A proline in a loop near the target's C-terminus marks this site, with two methionines and a glutamate on the helix just before it. The target is a type IV secretion system protein from an unclassified Bartonella, possibly a single domain. All structures and changes in binding described here are computed, not measured.

Target sequence: MRNWLIGARTVYVDMRAEQDLINQTYSMTLPQSPAYRMLVEYHQQNDPYSRSANETVEVQVNAVIAISDDTWQIEWTETTRARTGAVNETKLWQATATVILATPKTEQQMMSNPIGLFVKQFAWTPRL

Starting minibinder, 91 residues: SEEEKREQLELYERVFKKLKKRLAEQLRELNKQRREIEREIRRARDSGDDEGLAEAKEKLRRVKIREFIATANSENKMEQVLAQIDELRRQ

The two are predicted to dock like this:
Amino acid sequence: MRNWLIGARTVYVDMRAEQDLINQTYSMTLPQSPAYRMLVEYHQQNDPYSRSANETVEVQVNAVIAISDDTWQIEWTETTRARTGAVNETKLWQATATVILATPKTEQQMMSNPIGLFVKQFAWTPRL
Amino acid sequence: SEEEKREQLELYERVFKKLKKRLAEQLRELNKQRREIEREIRRARDSGDDEGLAEAKEKLRRVKIREFIATANSENKMEQVLAQIDELRRQ
Repeated sequence: MRNWLIGARTVYVDMRAEQDLINQTYSMTLPQSPAYRMLVEYHQQNDPYSRSANETVEVQVNAVIAISDDTWQIEWTETTRARTGAVNETKLWQATATVILATPKTEQQMMSNPIGLFVKQFAWTPRL
Repeated sequence: SEEEKREQLELYERVFKKLKKRLAEQLRELNKQRREIEREIRRARDSGDDEGLAEAKEKLRRVKIREFIATANSENKMEQVLAQIDELRRQ
């Protein structure tokens, strides 16, 4: 869960590093799920490659809490910096995510997601 | 089944070797880039090229980020593969 969230919310200035993080998150997101559609929509509206021209976002995961067998709560802090390095914003966030396990069957699936953990639904919101 | 378990073990063992090899190749390439950039930094300092120095330092920062991400991602996946191998062997 930690790595899924970090890849979804982090914005680096290096496009290749950013692409690797994005690909990691999508490899752990269930295709044709509400989570996949929401994530695609989020990244279309908040394109990390465009954002990296003006800012970086660092993610610090504060808590990962199992609510049930398949549902997790994640709490994290985002620090947004200008390209100068000046901190523009620090914001607390939380998410709830529902996951499934789907045993990988191919070498390629095992290389991208060895345990076969997929997020199928999530919601995130700023905390006050 | 025992045959399915054996096939999965063989796949995970091959995946572990491939992940380790891929990381080693990535780090080797990044190390070459880092050494080249360090030479650029020395040249810019020696010639007083302040603009070239700033550009080369930014390149170095980007290579260090790539090294960190490549290592973290591969080590996390390799750890997960080893856990799956251990689980299958206990069955």

The binder's helix 1 lies against target Glu107, Met110, Met111 and that proline, Pro114. Helix 2 runs from target Tyr12, Asp14 and Leu21 to Pro114 and Ile115. Each step alters the template, meaning the best design so far.

## Step 1

Is the binder predicted to be worse after Q8R and K77L?

Result: No, it is predicted to bind better, and both substitutions enter the template. On helix 1, Arg8 hydrogen-bonds to the backbone of target Pro104, which Gln8 only grazed. On helix 2, Leu77 keeps target Pro114 but gives up lysine's contact with Ser112 and hydrogen bond to the Met111 backbone. The new bond, a nonpolar partner for the proline, or both may be responsible.

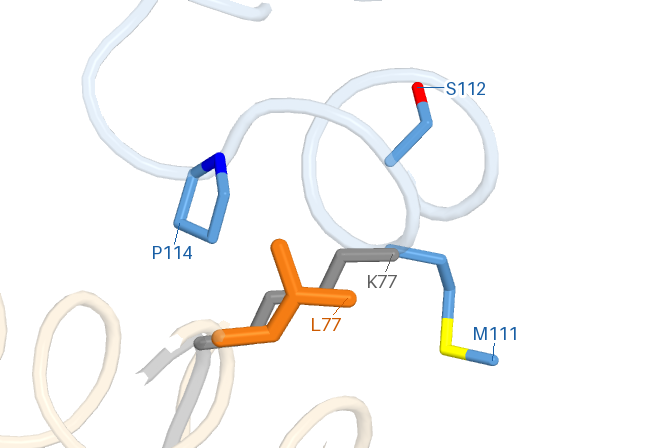
K77L beside target Met111, Ser112 and Pro114, with the old side chain gray, the new one orange and target residues blue. In every panel, a dashed line is a polar contact in that particular model; the text follows the consensus of the predictions, so the two can differ.

## Step 2

Do N73L, V81A and Q84M bring a loss or gain of predicted affinity?

Result: A large predicted loss, so the template stands. Binder Asn73 skimmed target Asp20, Leu21 and Gln24, while Val81 and Gln84 rested on target Pro114 and Ile115, respectively. The variant cannot be placed reliably. Alanine may be too short to reach the proline, but the three effects cannot be separated.

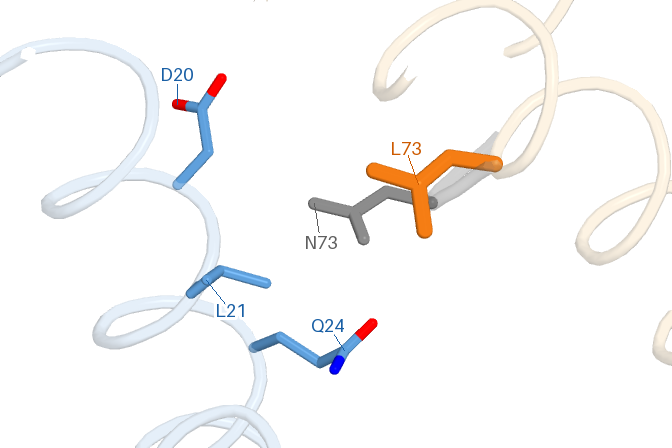
N73L overlaid on the template's pose, near target Asp20, Leu21 and Gln24.

## Step 3

Is K18V likely to hurt the interaction?

Result: Yes, it is predicted to hurt badly and is discarded. Lys18 on helix 1 lay against target Met111 and formed a salt bridge with Glu107. Short, uncharged valine cannot make that bridge, a plausible cause, though the variant's contacts are uncertain.

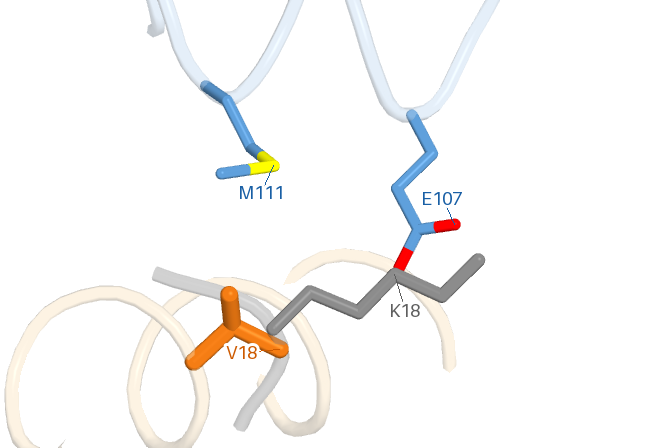
K18V beside target Glu107 and Met111.

## Step 4

Which way does predicted affinity move with I69V?

Result: Upward in the model, and Val69 joins the template. Both side chains reach from helix 2 to target Tyr12, Ala17 and Leu21. Elsewhere, binder Glu58 gains a salt bridge with target Arg83, and binder Leu11 leaves target Glu107. Removing a methyl group may let the helix settle more comfortably on this nonpolar patch.

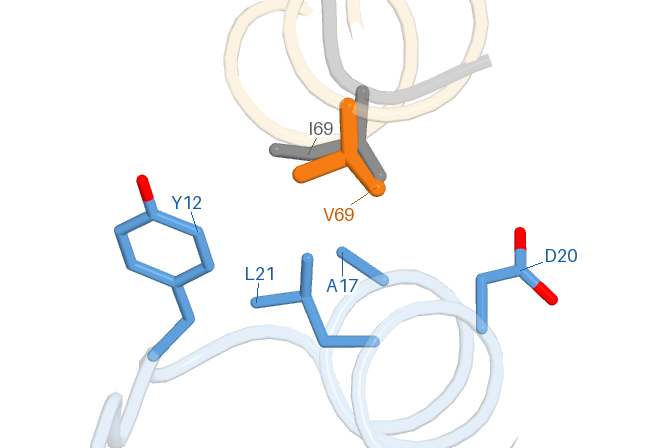
I69V among target Tyr12, Ala17, Asp20 and Leu21.

## Step 5

Would a variant with R8Y, R14K and L19I be expected to bind better or worse?

Result: Neither; predicted binding is about the same, and the template stays. Binder Tyr8 keeps the bond to target Pro104 and adds contact with Thr103 and Met110. Binder Lys14 still pairs with target Glu107, and Ile19 still meets target Met111. Each replacement appears to cover its predecessor's role on helix 1.

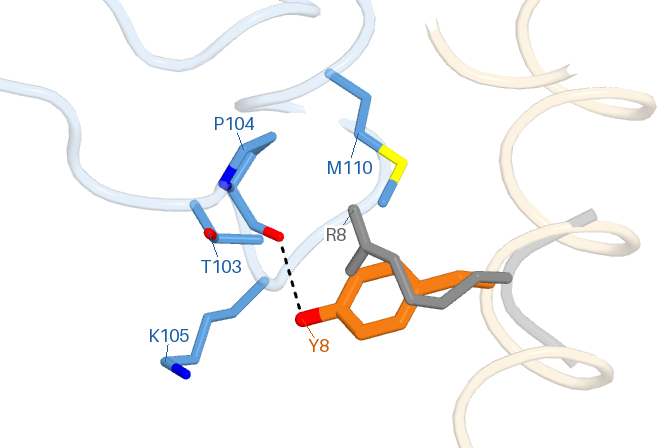
R8Y near target Thr103, Pro104, Lys105 and Met110.

## Step 6

Would you expect Y12H, R14E and R62Q to destabilise the complex?

Result: Yes, severe destabilisation is predicted, and none is kept. Binder His12 retains target Met110 but loses tyrosine's packing and backbone hydrogen bond at Pro114. Binder Glu14 forfeits the salt bridge to target Glu107, which probably repels it, and Gln62 leaves target Asp14 to graze Thr56. The whole binder shifts, also losing its links to target Pro104 and Arg83, so blame cannot be assigned singly.

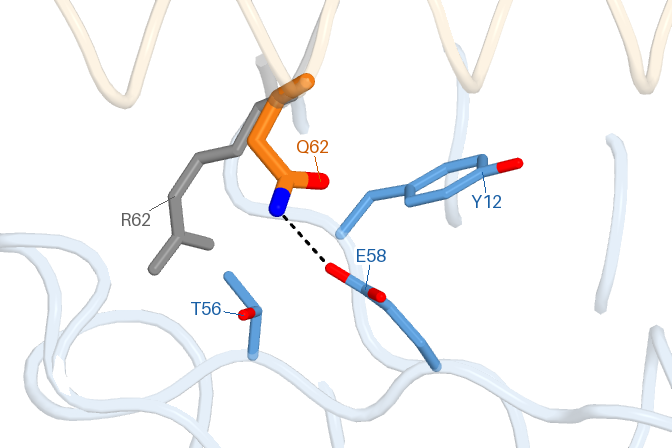
R62Q near target Tyr12, Thr56 and Glu58, with the template overlaid on the new pose.

## Step 7

Is the binder predicted to be worse after R22Y and L77S?

Result: Yes, its predicted binding is far worse, and the template is unchanged. Binder Arg22 only brushed target Met111, whereas Leu77 sat against target Pro114. No dependable arrangement emerges for the variant. Small, polar serine may leave the proline uncovered, although the bulky tyrosine could contribute.

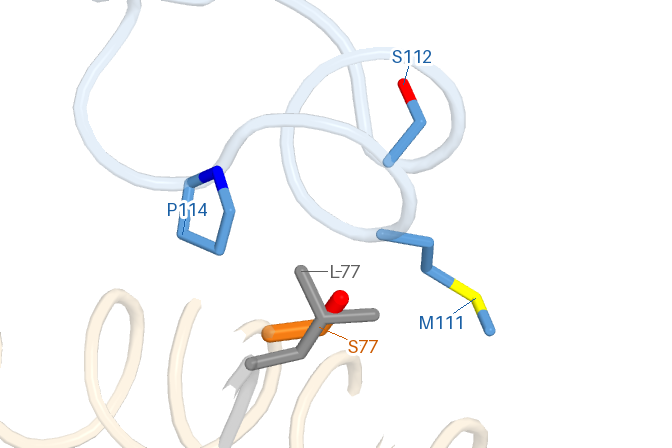
L77S overlaid on the template's pose, near target Met111, Ser112 and Pro114.

## Step 8

Does the binder lose or gain predicted affinity with R62Q and N76M?

Result: Neither gain nor loss is predicted, so neither is adopted. Binder Gln62 stays on target Asp14 and removes a positive charge near Arg83. Binder Met76 trades a hydrogen bond to target Asn3 for packing against Asn3 and Gln24, while binder Gln84 loses target Ile115. These changes may cancel.

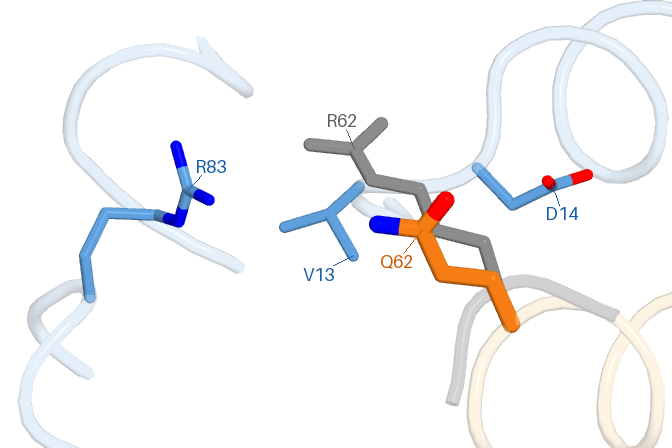
R62Q beside target Val13, Asp14 and Arg83.

## Step 9

Is Y12R in the binder likely to hurt the interaction?

Result: Yes, weaker binding is predicted, and tyrosine stays. Arginine still touches target Met110 but neither covers Pro114 nor bonds to its backbone. Binder Gln84 picks up such a bond while leaving target Ile115, and binder Arg8 loses its bond to target Pro104. Tyrosine probably suits this spot by combining a flat packing surface with a hydroxyl.

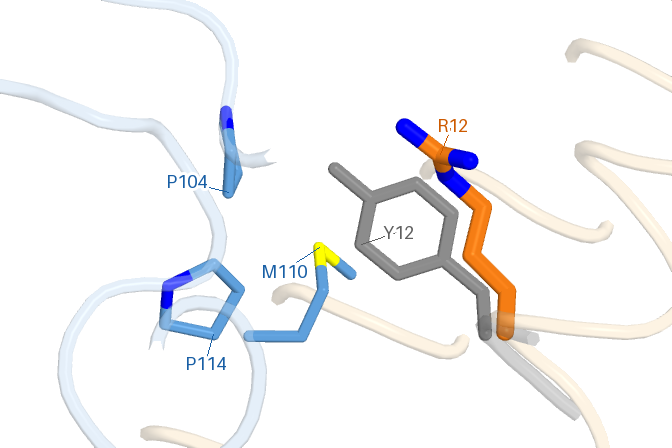
Y12R near target Pro104, Met110 and Pro114.

## Step 10

In which direction does predicted affinity move with V69F?

Result: Downward in the model, so valine remains. Phenylalanine touches target Tyr12 and Leu21 but loses Ala17. Helix 2 also loses its salt bridge to target Arg83 and the contact from Gln84 to target Ile115. With valine ahead of both isoleucine and phenylalanine, space here seems limited.

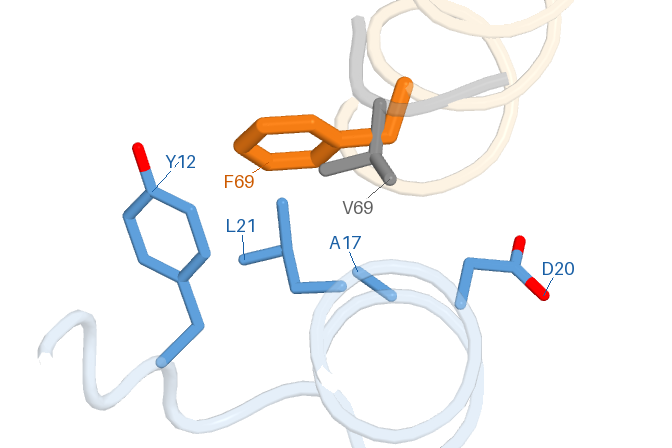
V69F among target Tyr12, Ala17, Asp20 and Leu21.

## Step 11

Would V15I, Q80R and V81E make predicted binding better or worse?

Result: Far worse than the template's, by prediction, and all are dropped. Binder Val15 nestled among target Glu107, Met110 and Met111; binder Gln80 met target Pro114 and Ile115, with Val81 also on the proline. The variant's placement is unresolved. Burying glutamate beside proline could be costly, but so could either other change.

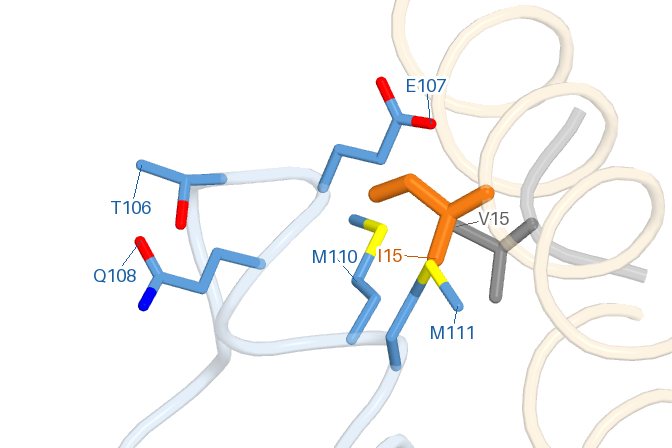
V15I overlaid on the template's pose, near target Glu107, Met110 and Met111.

## Step 12

Would you expect R66K to destabilise the complex?

Result: Yes, the predicted loss is large, and arginine stays. Arg66 on helix 2 lay against target Asp14 and Arg16, forming a salt bridge with the aspartate. Lysine still touches Asp14 but loses both the bridge and Arg16. Charge alone seems insufficient: arginine's reach and broad guanidinium group probably matter.

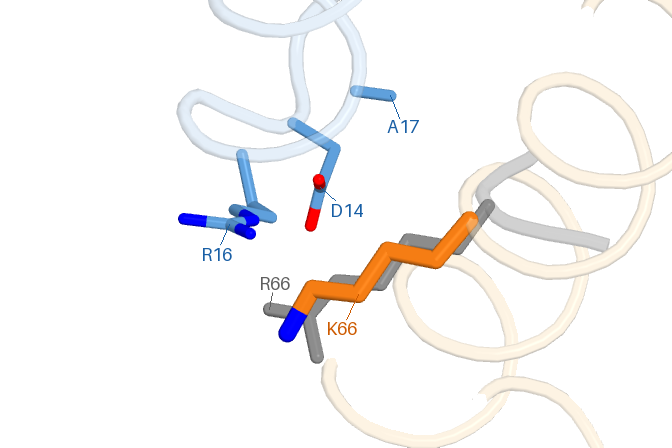
R66K beside target Asp14, Arg16 and Ala17.

## Step 13

Is the binder predicted to be worse after L77Q?

Result: Yes, it is predicted to bind much worse, so leucine is retained. Glutamine hydrogen-bonds to the backbone of target Met111 but abandons Pro114. Packing against target Glu107 also passes from binder Lys18 to Leu11. This lone substitution suggests that nonpolar contact with the proline is worth more than the backbone bond.

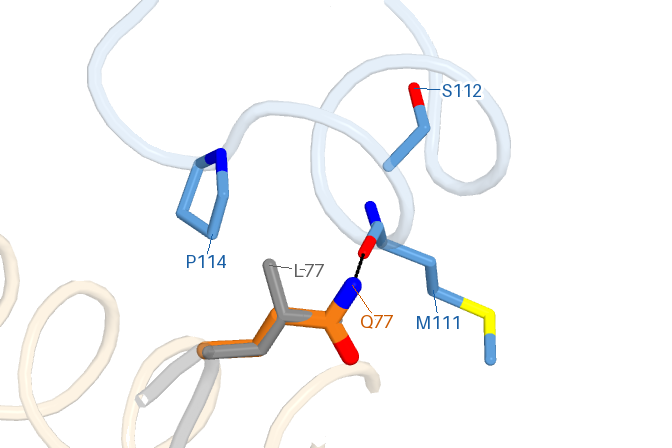
L77Q beside target Met111, Ser112 and Pro114.

## Step 14

Is predicted affinity lost or gained with K18P, L77F and Q80P?

Result: A heavy loss is predicted, and the template holds. Binder Lys18 engaged target Glu107 and Met111, while Leu77 and Gln80 bordered target Pro114. The variant yields no trustworthy structure of the complex. Proline lacks a backbone amide hydrogen and may disrupt both helices, so phenylalanine cannot be judged separately.

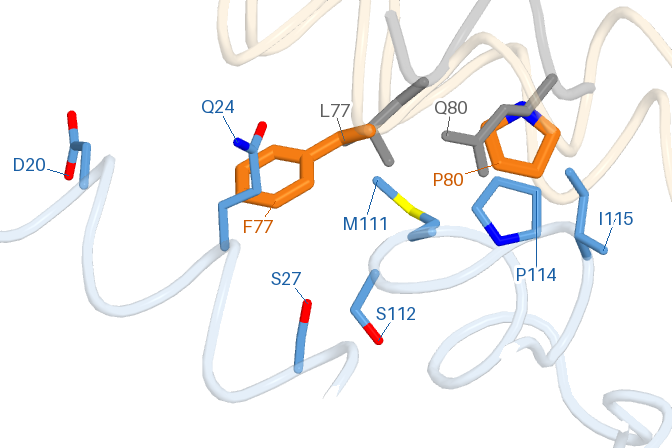
L77F and Q80P overlaid on the template's pose, near target residues including Gln24, Met111, Pro114 and Ile115.

## Step 15

Are L11M, N73I and Q84M likely to hurt the interaction?

Result: No, they are predicted to help, and all enter the template. Binder Met11 keeps target Met110 and adds Thr106 and Glu107. Binder Ile73 rests on target Asp20 and Leu21, which asparagine scarcely reached, and Met84 maintains contact with target Ile115. Packing against target Glu107 passes from binder Lys18 to Arg14. Broader nonpolar contact may explain the gain, which belongs to the set.

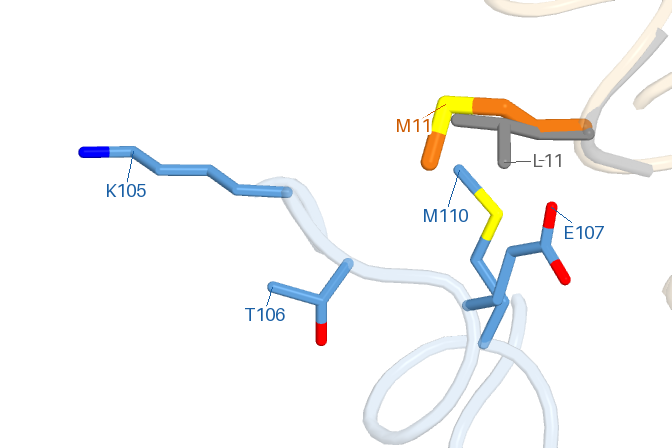
L11M near target Lys105, Thr106, Glu107 and Met110.

## Step 16

Where does predicted affinity move with A83L?

Result: Nowhere; the prediction stays put, as does the template. Neither side chain at this helix 2 position makes lasting contact with the target, so the extra bulk presumably has nothing to engage.

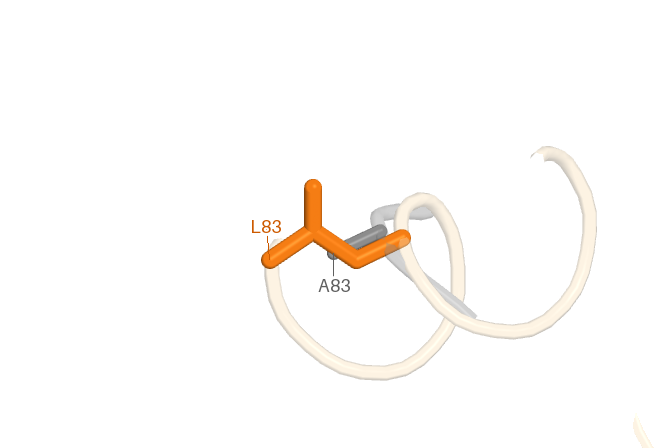
A83L, with no target residue near enough to draw.

## Step 17

Would the binder's E58W variant be expected to bind better or worse?

Result: Neither; predicted binding is similar, and glutamate stays. Tryptophan replaces the salt bridge to target Arg83 with packing against Val13 and Arg83, and binder Arg62 is no longer close to that like charge. An aromatic ring against arginine may roughly repay the lost ion pair.

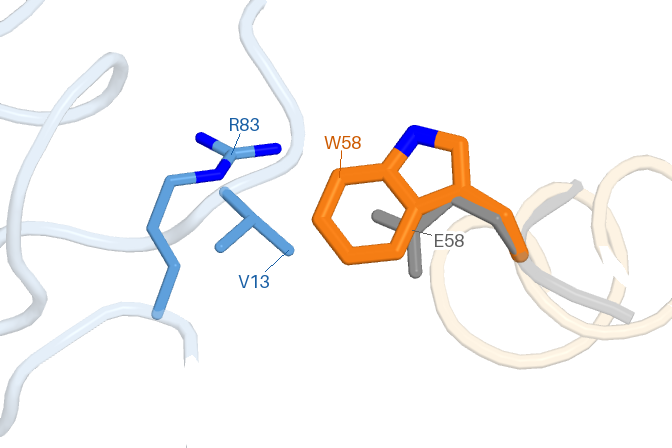
E58W beside target Val13 and Arg83.

## Step 18

Would you expect V81S to destabilise the complex?

Result: Yes, it is predicted to be far less stable, and valine is kept. Serine hardly reaches target Pro114, where valine fitted closely, and binder Arg8 loses its bond to target Pro104. Nonpolar bulk here probably helps seat both helices, consistent with the earlier variants containing V81A and V81E.

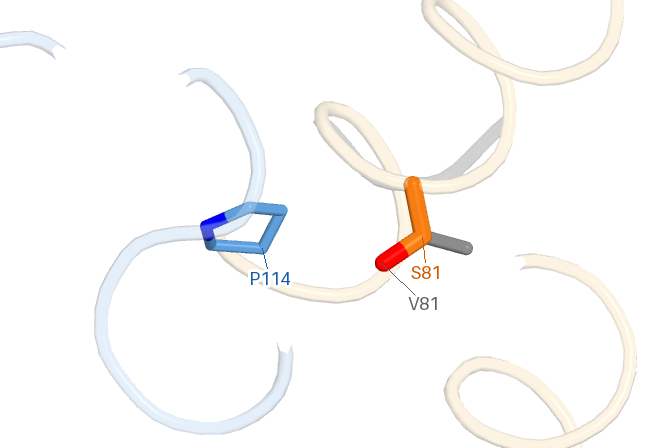
V81S beside target Pro114.

## Step 19

Is the binder predicted to be worse after Q80E?

Result: No, it is predicted to bind about the same, and glutamine remains. Glutamate preserves the contacts with target Pro114 and Ile115, suggesting that their shared shape matters more here than the added charge.

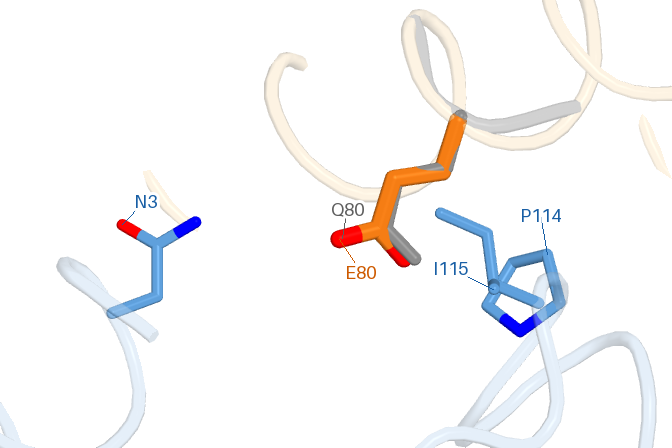
Q80E near target Asn3, Pro114 and Ile115.

## What the predictions favor

The best design comes from step 15. It carries Q8R, L11M, I69V, N73I, K77L and Q84M, and is predicted to bind far better than the start, with a confidently modelled interface.

Final sequence: SEEEKRERLEMYERVFKKLKKRLAEQLRELNKQRREIEREIRRARDSGDDEGLAEAKEKLRRVKIREFVATAISENLMEQVLAMIDELRRQ

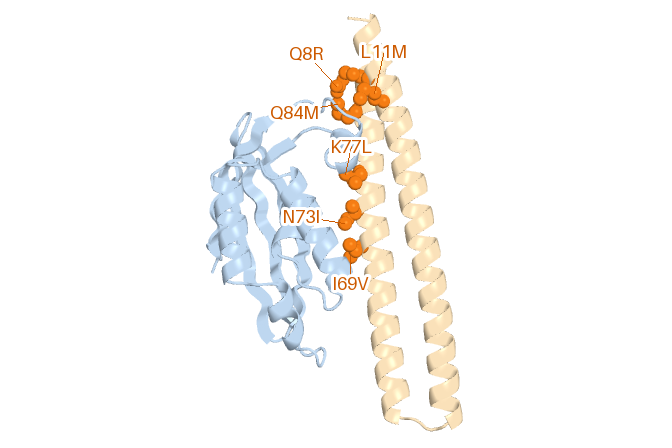
The final complex, with the target pale blue, the binder pale orange and side chains that differ from the start as orange spheres.

The predictions favor a largely nonpolar collar around target Pro114. Binder Leu77 and Val81 supply aliphatic surface, and binder Tyr12 adds a ring and a hydrogen bond to the target's backbone. Beside them, binder Met84 meets target Ile115, and position 80 accepts glutamine or glutamate.

On helix 1, they favor positive side chains at 14 and 18 facing target Glu107, nonpolar ones at 11, 15 and 19 against target Met110 and Met111, and a donor at 8 for the backbone of target Pro104. On helix 2, they favor arginine at 66 for target Asp14 and compact valine at 69, with Ile73 extending the packing on target Leu21. Binder positions 58, 62, 76 and 83 appear more tolerant.

The changes to avoid, by these predictions, are polar replacements at binder positions 77 and 81, loss of tyrosine at 12, valine at 18, lysine at 66 and a bulky ring at 69. Charge reversal at 14 and prolines within the helices also look unfavorable, though they appear only alongside other substitutions.